Engineer: The starting design is a nanobody against a transcriptional regulator from Minhovirus.

Target: MNKERAELLRRFWTAMDVLIEEQKTTISKVVGNNISLAKQKELNPTLDRMRLFAERLNLNFTEYLTKITNEMEKINDSKR

Nanobody: EVQLQESGGGLVQAGGSLRLSCAASGSISSFKYVGWYRQAPGKQREVVAVISSSGFELYVDSVKGRFTISRDNAKNTVYLQMNSLKPEDTAVYYCNVATGTPSGESEWGKGTLVTVSS

Modelled complex:
């Protein structure tokens, strides 16, 4: 896994922690399998799994994609 | 108000490759994400791959490792590189913003047909 993908995954899972906290749930309830990799911010999700994440976060898929992208953009440490 | 147009489909033998293009009328950097979708005869349209404005590529299991979504901001174009094609990949392929659509009749283009022969 290249450095760019690893950084995107870290931002993705950091963003997921925000959404999980907002929904007052747990990473275990949302992710199910491979929770250790998700907590380490290394789990590479597929769209199939992300549909399940959205459902468990009480979001439709489009709303979820928008929220996760917005949160990932906030986490991006721009060099500016 | 941004319009997306698909191209690049065709007939290809199993194991072959195709590259689909999704040309945008406006800057693609203004989209949070763009998705490729496909609809096989008699089936519902399904998502295949998504790419975010930050370059985060996401795939369904059935195409992961074979398909690559990418974007070229200079050309206002999103691509789907399809390798190791299988007959079950036969479908009409569409691109659209992944921010949801109203009813299924609006915001979808005609798509581009991909036929994979055995």

How does it sit?

Analyst: Mostly against helices. Numbered sequentially, without an antibody scheme, its CDR2 covers a hydrophobic patch around target L8, L9, F12, L47 and M50. CDR1 meets the target helix bearing L65, T69 and E73, while framework residues flank target L47 and D48. All structures and binding effects here come from computation, not experiment.

Engineer: Does F56L/G100N make it less effective at binding?

Analyst: F56 in CDR2 touches target R5, L8, L9, F12 and M72; G100 in CDR3 has no lasting contact. Yes, the prediction is less effective. Leucine keeps only target L8 and M72, and asparagine adds no contact. Lost packing may be responsible, though neither substitution is isolated.

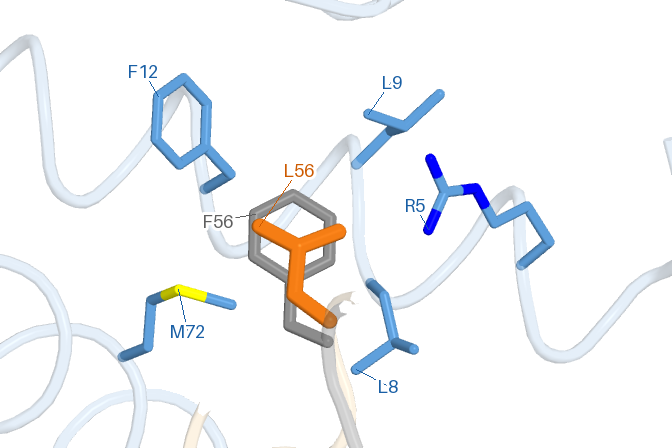
F56L beside target R5, L8, L9, F12 and M72, with the old side chain gray, the new orange and the target blue. In every panel, a dashed line is a polar contact in that particular model; the text follows the consensus of the predictions, so the two can differ.

Engineer: Does F56L/L58F make a better or a worse binder?

Analyst: This pairs the same F56 substitution with one at CDR2's L58, which rests on target L47 and M50. A better binder is predicted, and it becomes the current lead. L56 now touches target L8, L9 and F12, while F58 spans F12, L47 and M50. Relocating the ring plausibly fills the patch better, despite a lost backbone hydrogen bond to target R5.

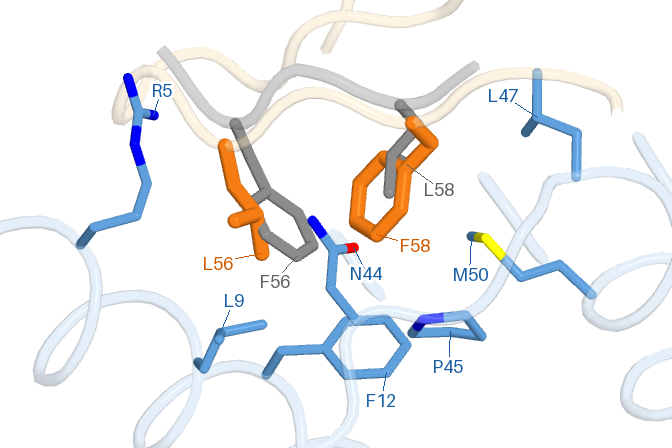
F56L/L58F among target L9, F12, L47 and M50.

Engineer: Predict the consequence of F58N for target engagement.

Analyst: F58 bridges target F12, L47 and M50. Probably far weaker engagement. The nanobody shifts, with N58 hydrogen-bonding to target R51 and touching F61. A small polar amide seems a poor replacement for a ring on this hydrophobic surface.

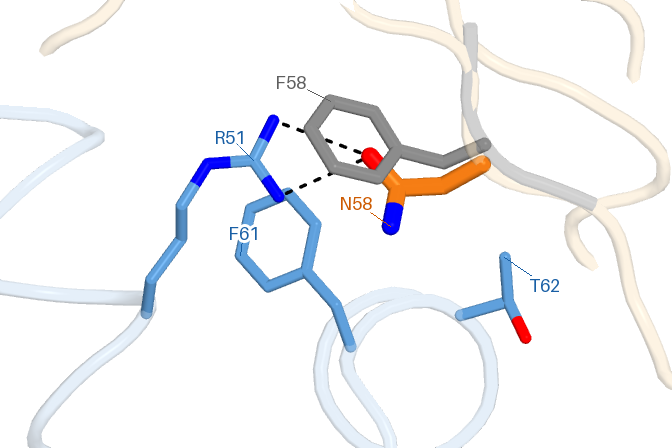
F58N in an overlay with target R51, F61 and T62.

Engineer: Does S53L/L56T make it stick better?

Analyst: In CDR2, S53 hydrogen-bonds to target E73, and L56 covers target L8, L9 and F12. No, predicted binding is far worse. No reliable placement emerges, so I can only infer a cost from removing serine's hydroxyl, shortening the hydrophobic side chain at 56, or both.

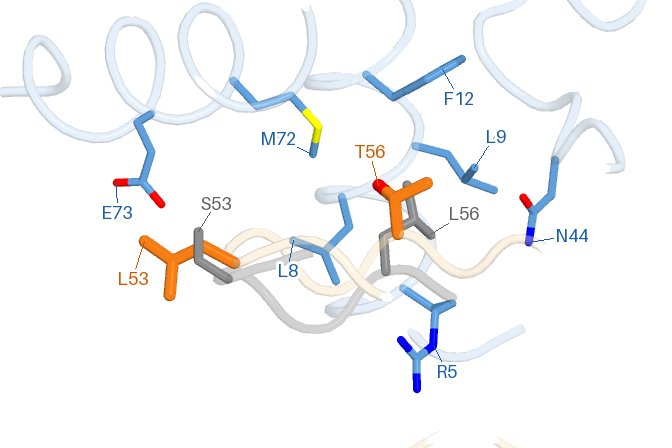
S53L/L56T in an overlay with target L8, L9, F12 and E73.

Engineer: Is the G55D/G100L/T101G mutant worse than the current lead?

Analyst: G55 in CDR2 grazes target L8. In CDR3, G100's backbone hydrogen-bonds to target N70, and T101 brushes target T66. Yes, far worse in the model. L100 loses that bond and only skims target N70 and E73, G101 has no stable contact, and D55 still grazes L8. Charge beside a hydrophobic patch or altered loop flexibility could be responsible.

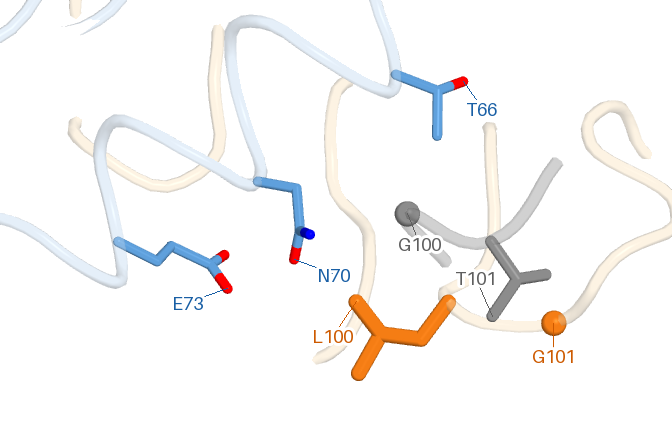
G100L/T101G near target T66, N70 and E73.

Engineer: Would F58Y bind any differently from the current lead?

Analyst: It adds a hydroxyl to the ring lying against target F12, L47 and M50. Yes, it is expected to bind far more weakly. The nanobody sits differently, with Y58 hydrogen-bonded to target R51 and against R51 and F61. The original site apparently cannot accommodate a polar tip.

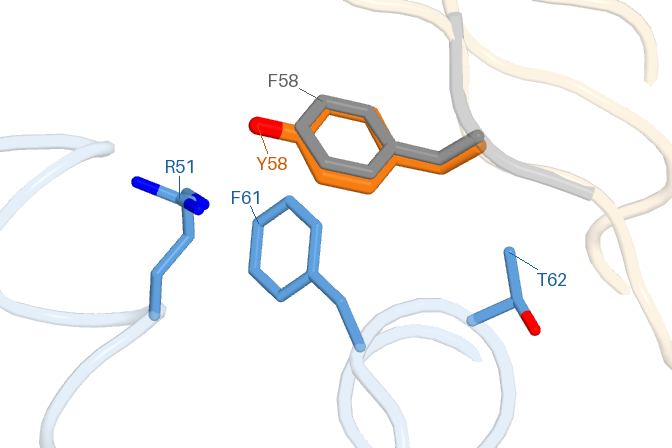
F58Y superimposed near target R51, F61 and T62.

Engineer: Does K32L render the binder less effective?

Analyst: K32 in CDR1 lies against target E73. No, it is predicted to be more effective, and becomes the current lead. L32 settles on target T69 and N70, although G100 loses its backbone bond to N70. Nonpolar packing probably suits this helix face better than a flexible, charged chain.

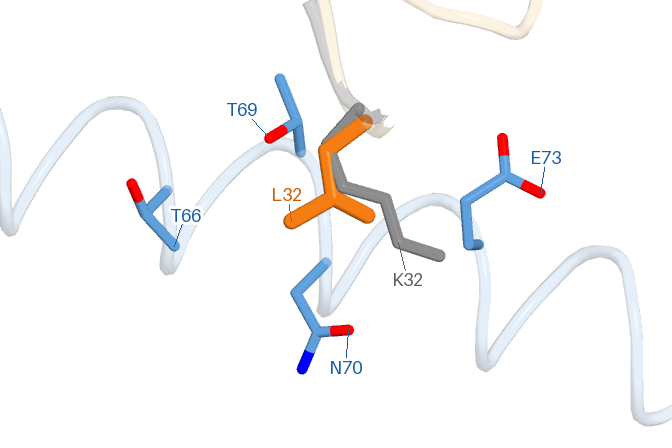
K32L beside target T66, T69, N70 and E73.

Engineer: Is the binder better or worse with F58G?

Analyst: That removes the side chain contacting target F12, L47 and M50. A far worse binder, by prediction. It has no dependable bound arrangement, which suggests that the ring anchors the interface.

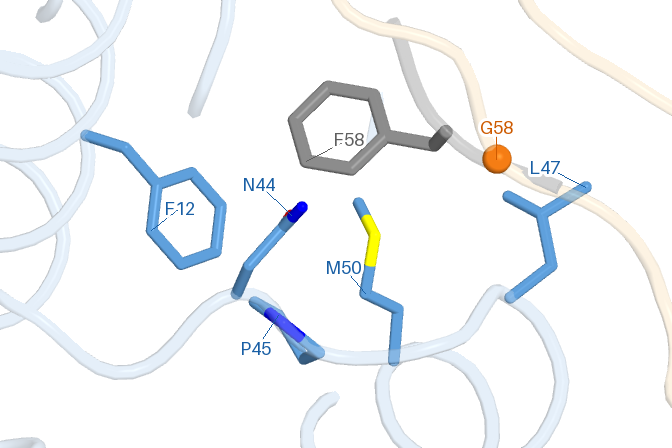
F58G with target F12, P45, L47 and M50.

Engineer: What should S52A/F58R/Y59Q do to engagement?

Analyst: All lie in CDR2. S52 brushes target T69, F58 occupies its hydrophobic site, and Y59 shares a backbone hydrogen bond with target L47. Probably much weaker engagement. The placement is too uncertain to assign contacts. Burying arginine's charge is a plausible cause, but the other substitutions may contribute.

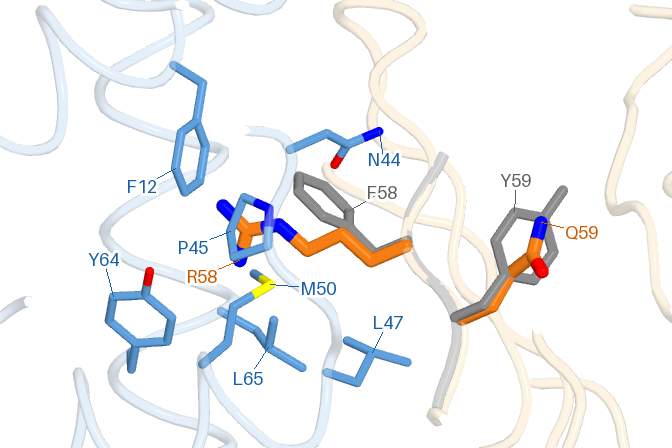
F58R/Y59Q in an overlay with target F12, L47, M50 and L65.

Engineer: Does L32E/F58L/T101V improve its hold?

Analyst: L32 touches target T69 and N70, F58 touches F12, L47 and M50, and T101 skims T66. No, computed binding is worse. The nanobody reorients: E32 meets target T46 and L47, L58 moves to target F61, and V101 takes the patch around target F12. These contacts describe another binding mode, so they cannot single out a cause.

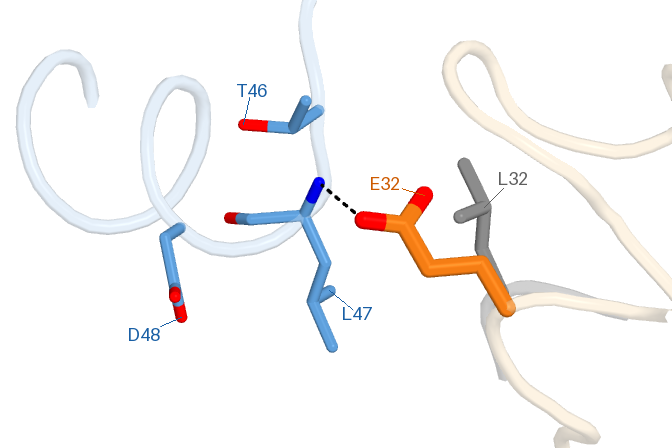
L32E superimposed near target T46, L47 and D48.

Engineer: Is S52L/S54V/G104N worse at binding than the current lead?

Analyst: S52 grazes target T69, and its CDR2 neighbor S54 grazes target L8, R11, M72 and E73. G104 in CDR3 has no regular partner. No, it is predicted to be better, and all three carry forward. V54 presses against target L8 and M72, L52 and N104 make only glancing contacts, and F58 gains target P45. Binder D61 also stops crowding the like-charged target D48. Valine may extend the hydrophobic interface, but the credit belongs to the combination.

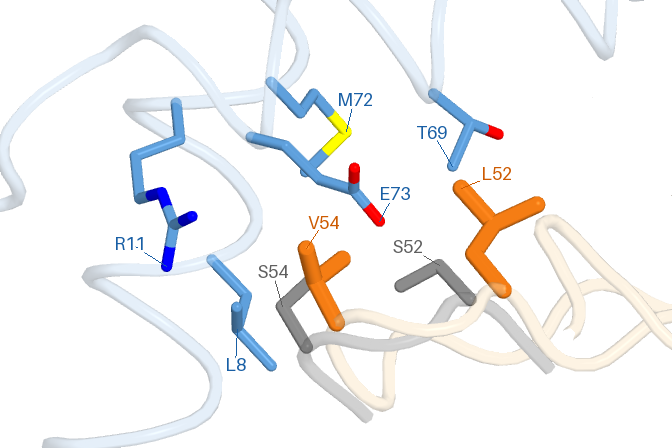
S52L/S54V among target L8, R11, T69, M72 and E73.

Engineer: Would L56W/F58L/Y59E change binding?

Analyst: L56 covers target L8, L9 and F12; F58 covers F12, P45, L47 and M50; Y59 bonds to target L47's backbone. Yes, modelled binding is weaker. W56 adds target P45 and M72, but L58 loses F12 and P45, and E59 loses the backbone bond. Extra bulk at 56 apparently does not compensate.

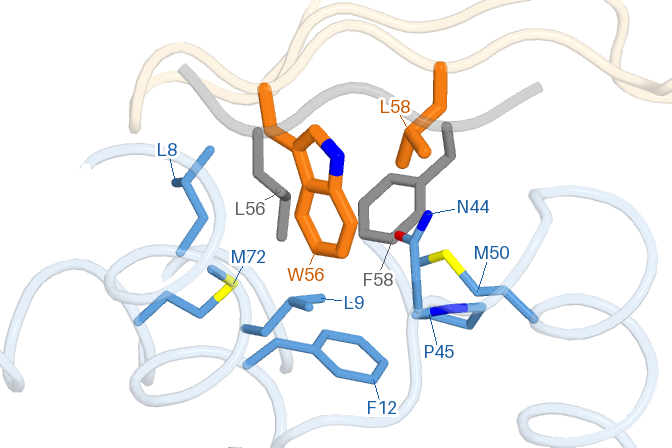
L56W/F58L beside target L8, F12, P45, M50 and M72.

Engineer: Does L32F/V54I/G100N make it less effective?

Analyst: L32 now rests on target T66, T69 and N70, V54 on L8 and M72, and G100 skims T66 and N70. Yes, less effective in the prediction. F32 and I54 keep the same partners, N100 has no persistent contact, and new polar interactions appear with target T62 and R5. The contacts do not readily explain the decline.

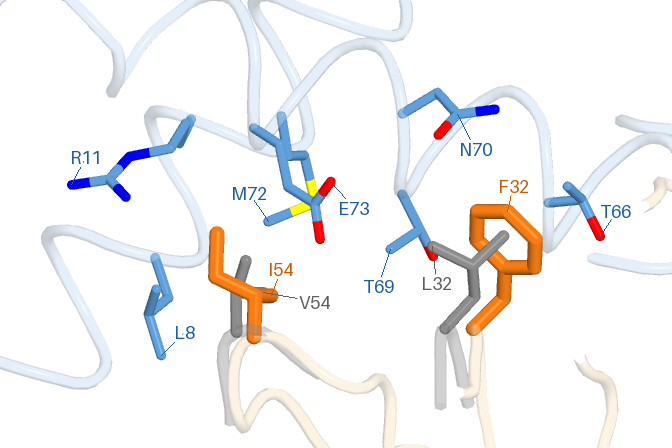
L32F/V54I with target L8, T66, T69, N70 and M72.

Engineer: Does Y33S/L56W give a better or a worse binder?

Analyst: Y33 in CDR1 leans on target L65, and L56 on target L8, L9 and F12. A much worse binder is expected. S33 scarcely reaches L65. W56 again adds target P45 and M72, while F58 loses F12 and Y59 loses its backbone bond. Tryptophan may displace its neighbors, and serine may leave a gap.

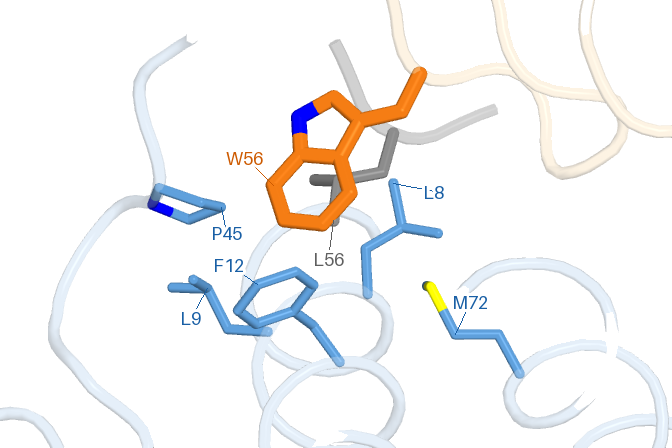
L56W against target L8, L9, F12, P45 and M72.

Engineer: Predict engagement for L32Y/Y33F.

Analyst: L32 contacts target T66, T69 and N70, and Y33 contacts target L65. Probably about the same, so the current lead stays. Y32 keeps T66 and T69, and F33 touches target T62 and L65, while binder E105 loses T62. CDR1 seems to tolerate this exchange because both side chains still cover the helix.

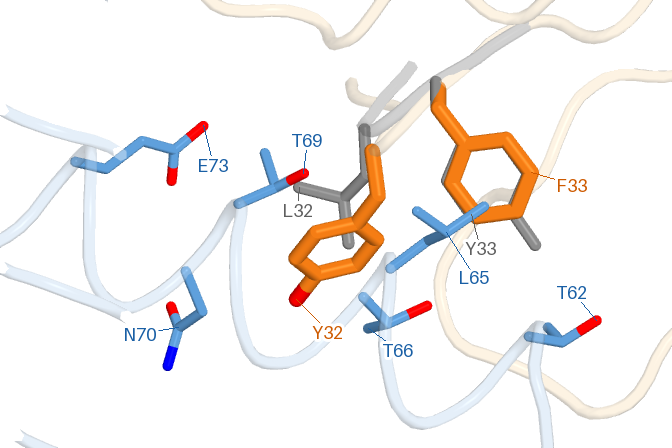
L32Y/Y33F along target T62, L65, T66, T69 and N70.

Engineer: Does E105Q help it stick?

Analyst: E105 in CDR3 touches and hydrogen-bonds to target T62. No, predicted binding stays roughly where it was, and the substitution is not kept. Q105 retains the contact without the bond, suggesting that neither that bond nor the charge matters much.

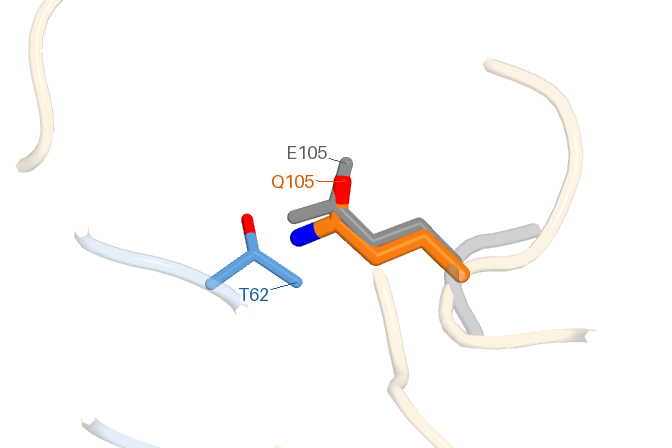
E105Q beside target T62.

Engineer: Is G55V/F58M worse than the current lead?

Analyst: G55 lightly meets target L8, and F58 lies on target F12, P45, L47 and M50. Yes, far worse as computed. V55 contacts target E4 and L8, but V54 loses L8, M58 keeps only L47 and M50, and S53's bond to target E73 disappears. Methionine probably cannot match the flat ring, and valine may distort the loop.

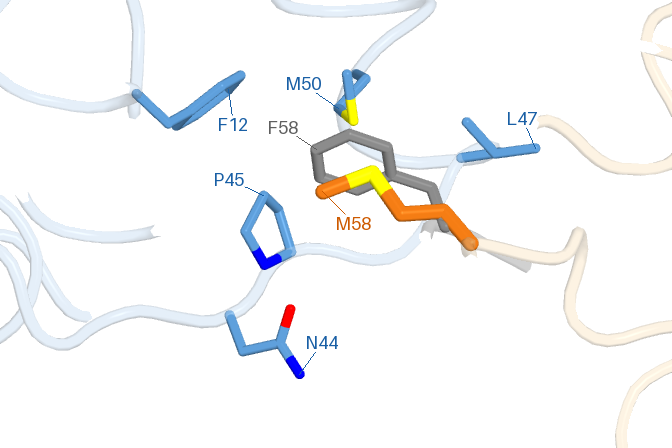
F58M among target F12, P45, L47 and M50.

Engineer: Would L52P/S53Y/Y59V bind any differently?

Analyst: L52 skims target T69 and M72, S53 hydrogen-bonds to target E73, and Y59 pairs with target L47's backbone. Yes, far more weakly by prediction, with no trustworthy placement. Proline could bend CDR2 and tyrosine could crowd the target helix, but there are no contacts to confirm either.

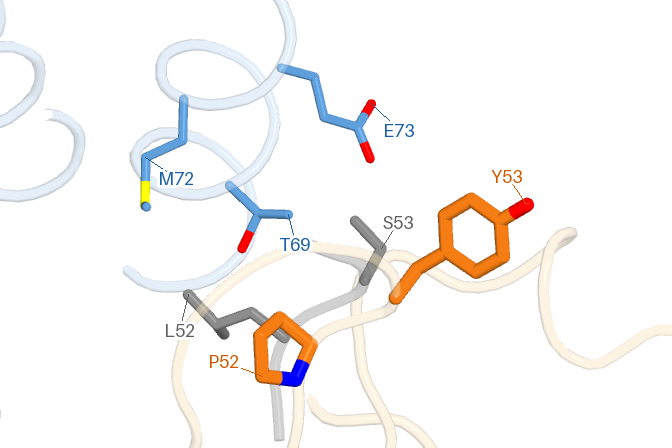
L52P/S53Y in an overlay with target T69, M72 and E73.

Engineer: Which design comes out best?

Analyst: The one carrying K32L/S52L/S54V/F56L/L58F/G104N. It is predicted to bind far better than the start, with a confidently modelled interface.

Its sequence: EVQLQESGGGLVQAGGSLRLSCAASGSISSFLYVGWYRQAPGKQREVVAVILSVGLEFYVDSVKGRFTISRDNAKNTVYLQMNSLKPEDTAVYYCNVATGTPSNESEWGKGTLVTVSS

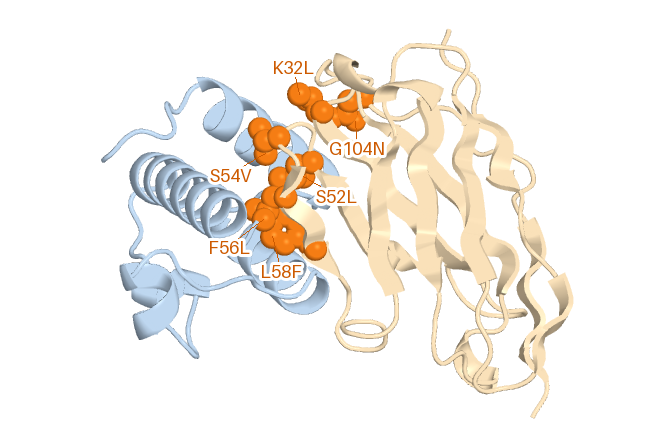
The final complex, with the target pale blue, the binder pale orange and side chains that differ from the start as orange spheres.

Engineer: What does this target want from a binder?

Analyst: The predictions favor a hydrophobic CDR2 built around phenylalanine at 58, against target F12, P45, L47 and M50. Beside it they favor moderate aliphatic side chains, leucine at 56 on target L8, L9 and F12, and valine at 54 on target L8 and M72, although both are seen only in combinations. In CDR1, leucine suits 32, and an aromatic ring at 33 covers target L65. The favored design also keeps S53's hydrogen bond to target E73, Y59's backbone bond to target L47, and binder V47, V50 and V60 around that same leucine. Position 105 accepts glutamate or glutamine.

Above all, the predictions argue against replacing F58, even with tyrosine. Less certainly, because those mutants combine substitutions, they discourage tryptophan at 56, glutamate at 32, serine at 33, bulk at 53, proline at 52 and replacing the glycines at 55 and 100.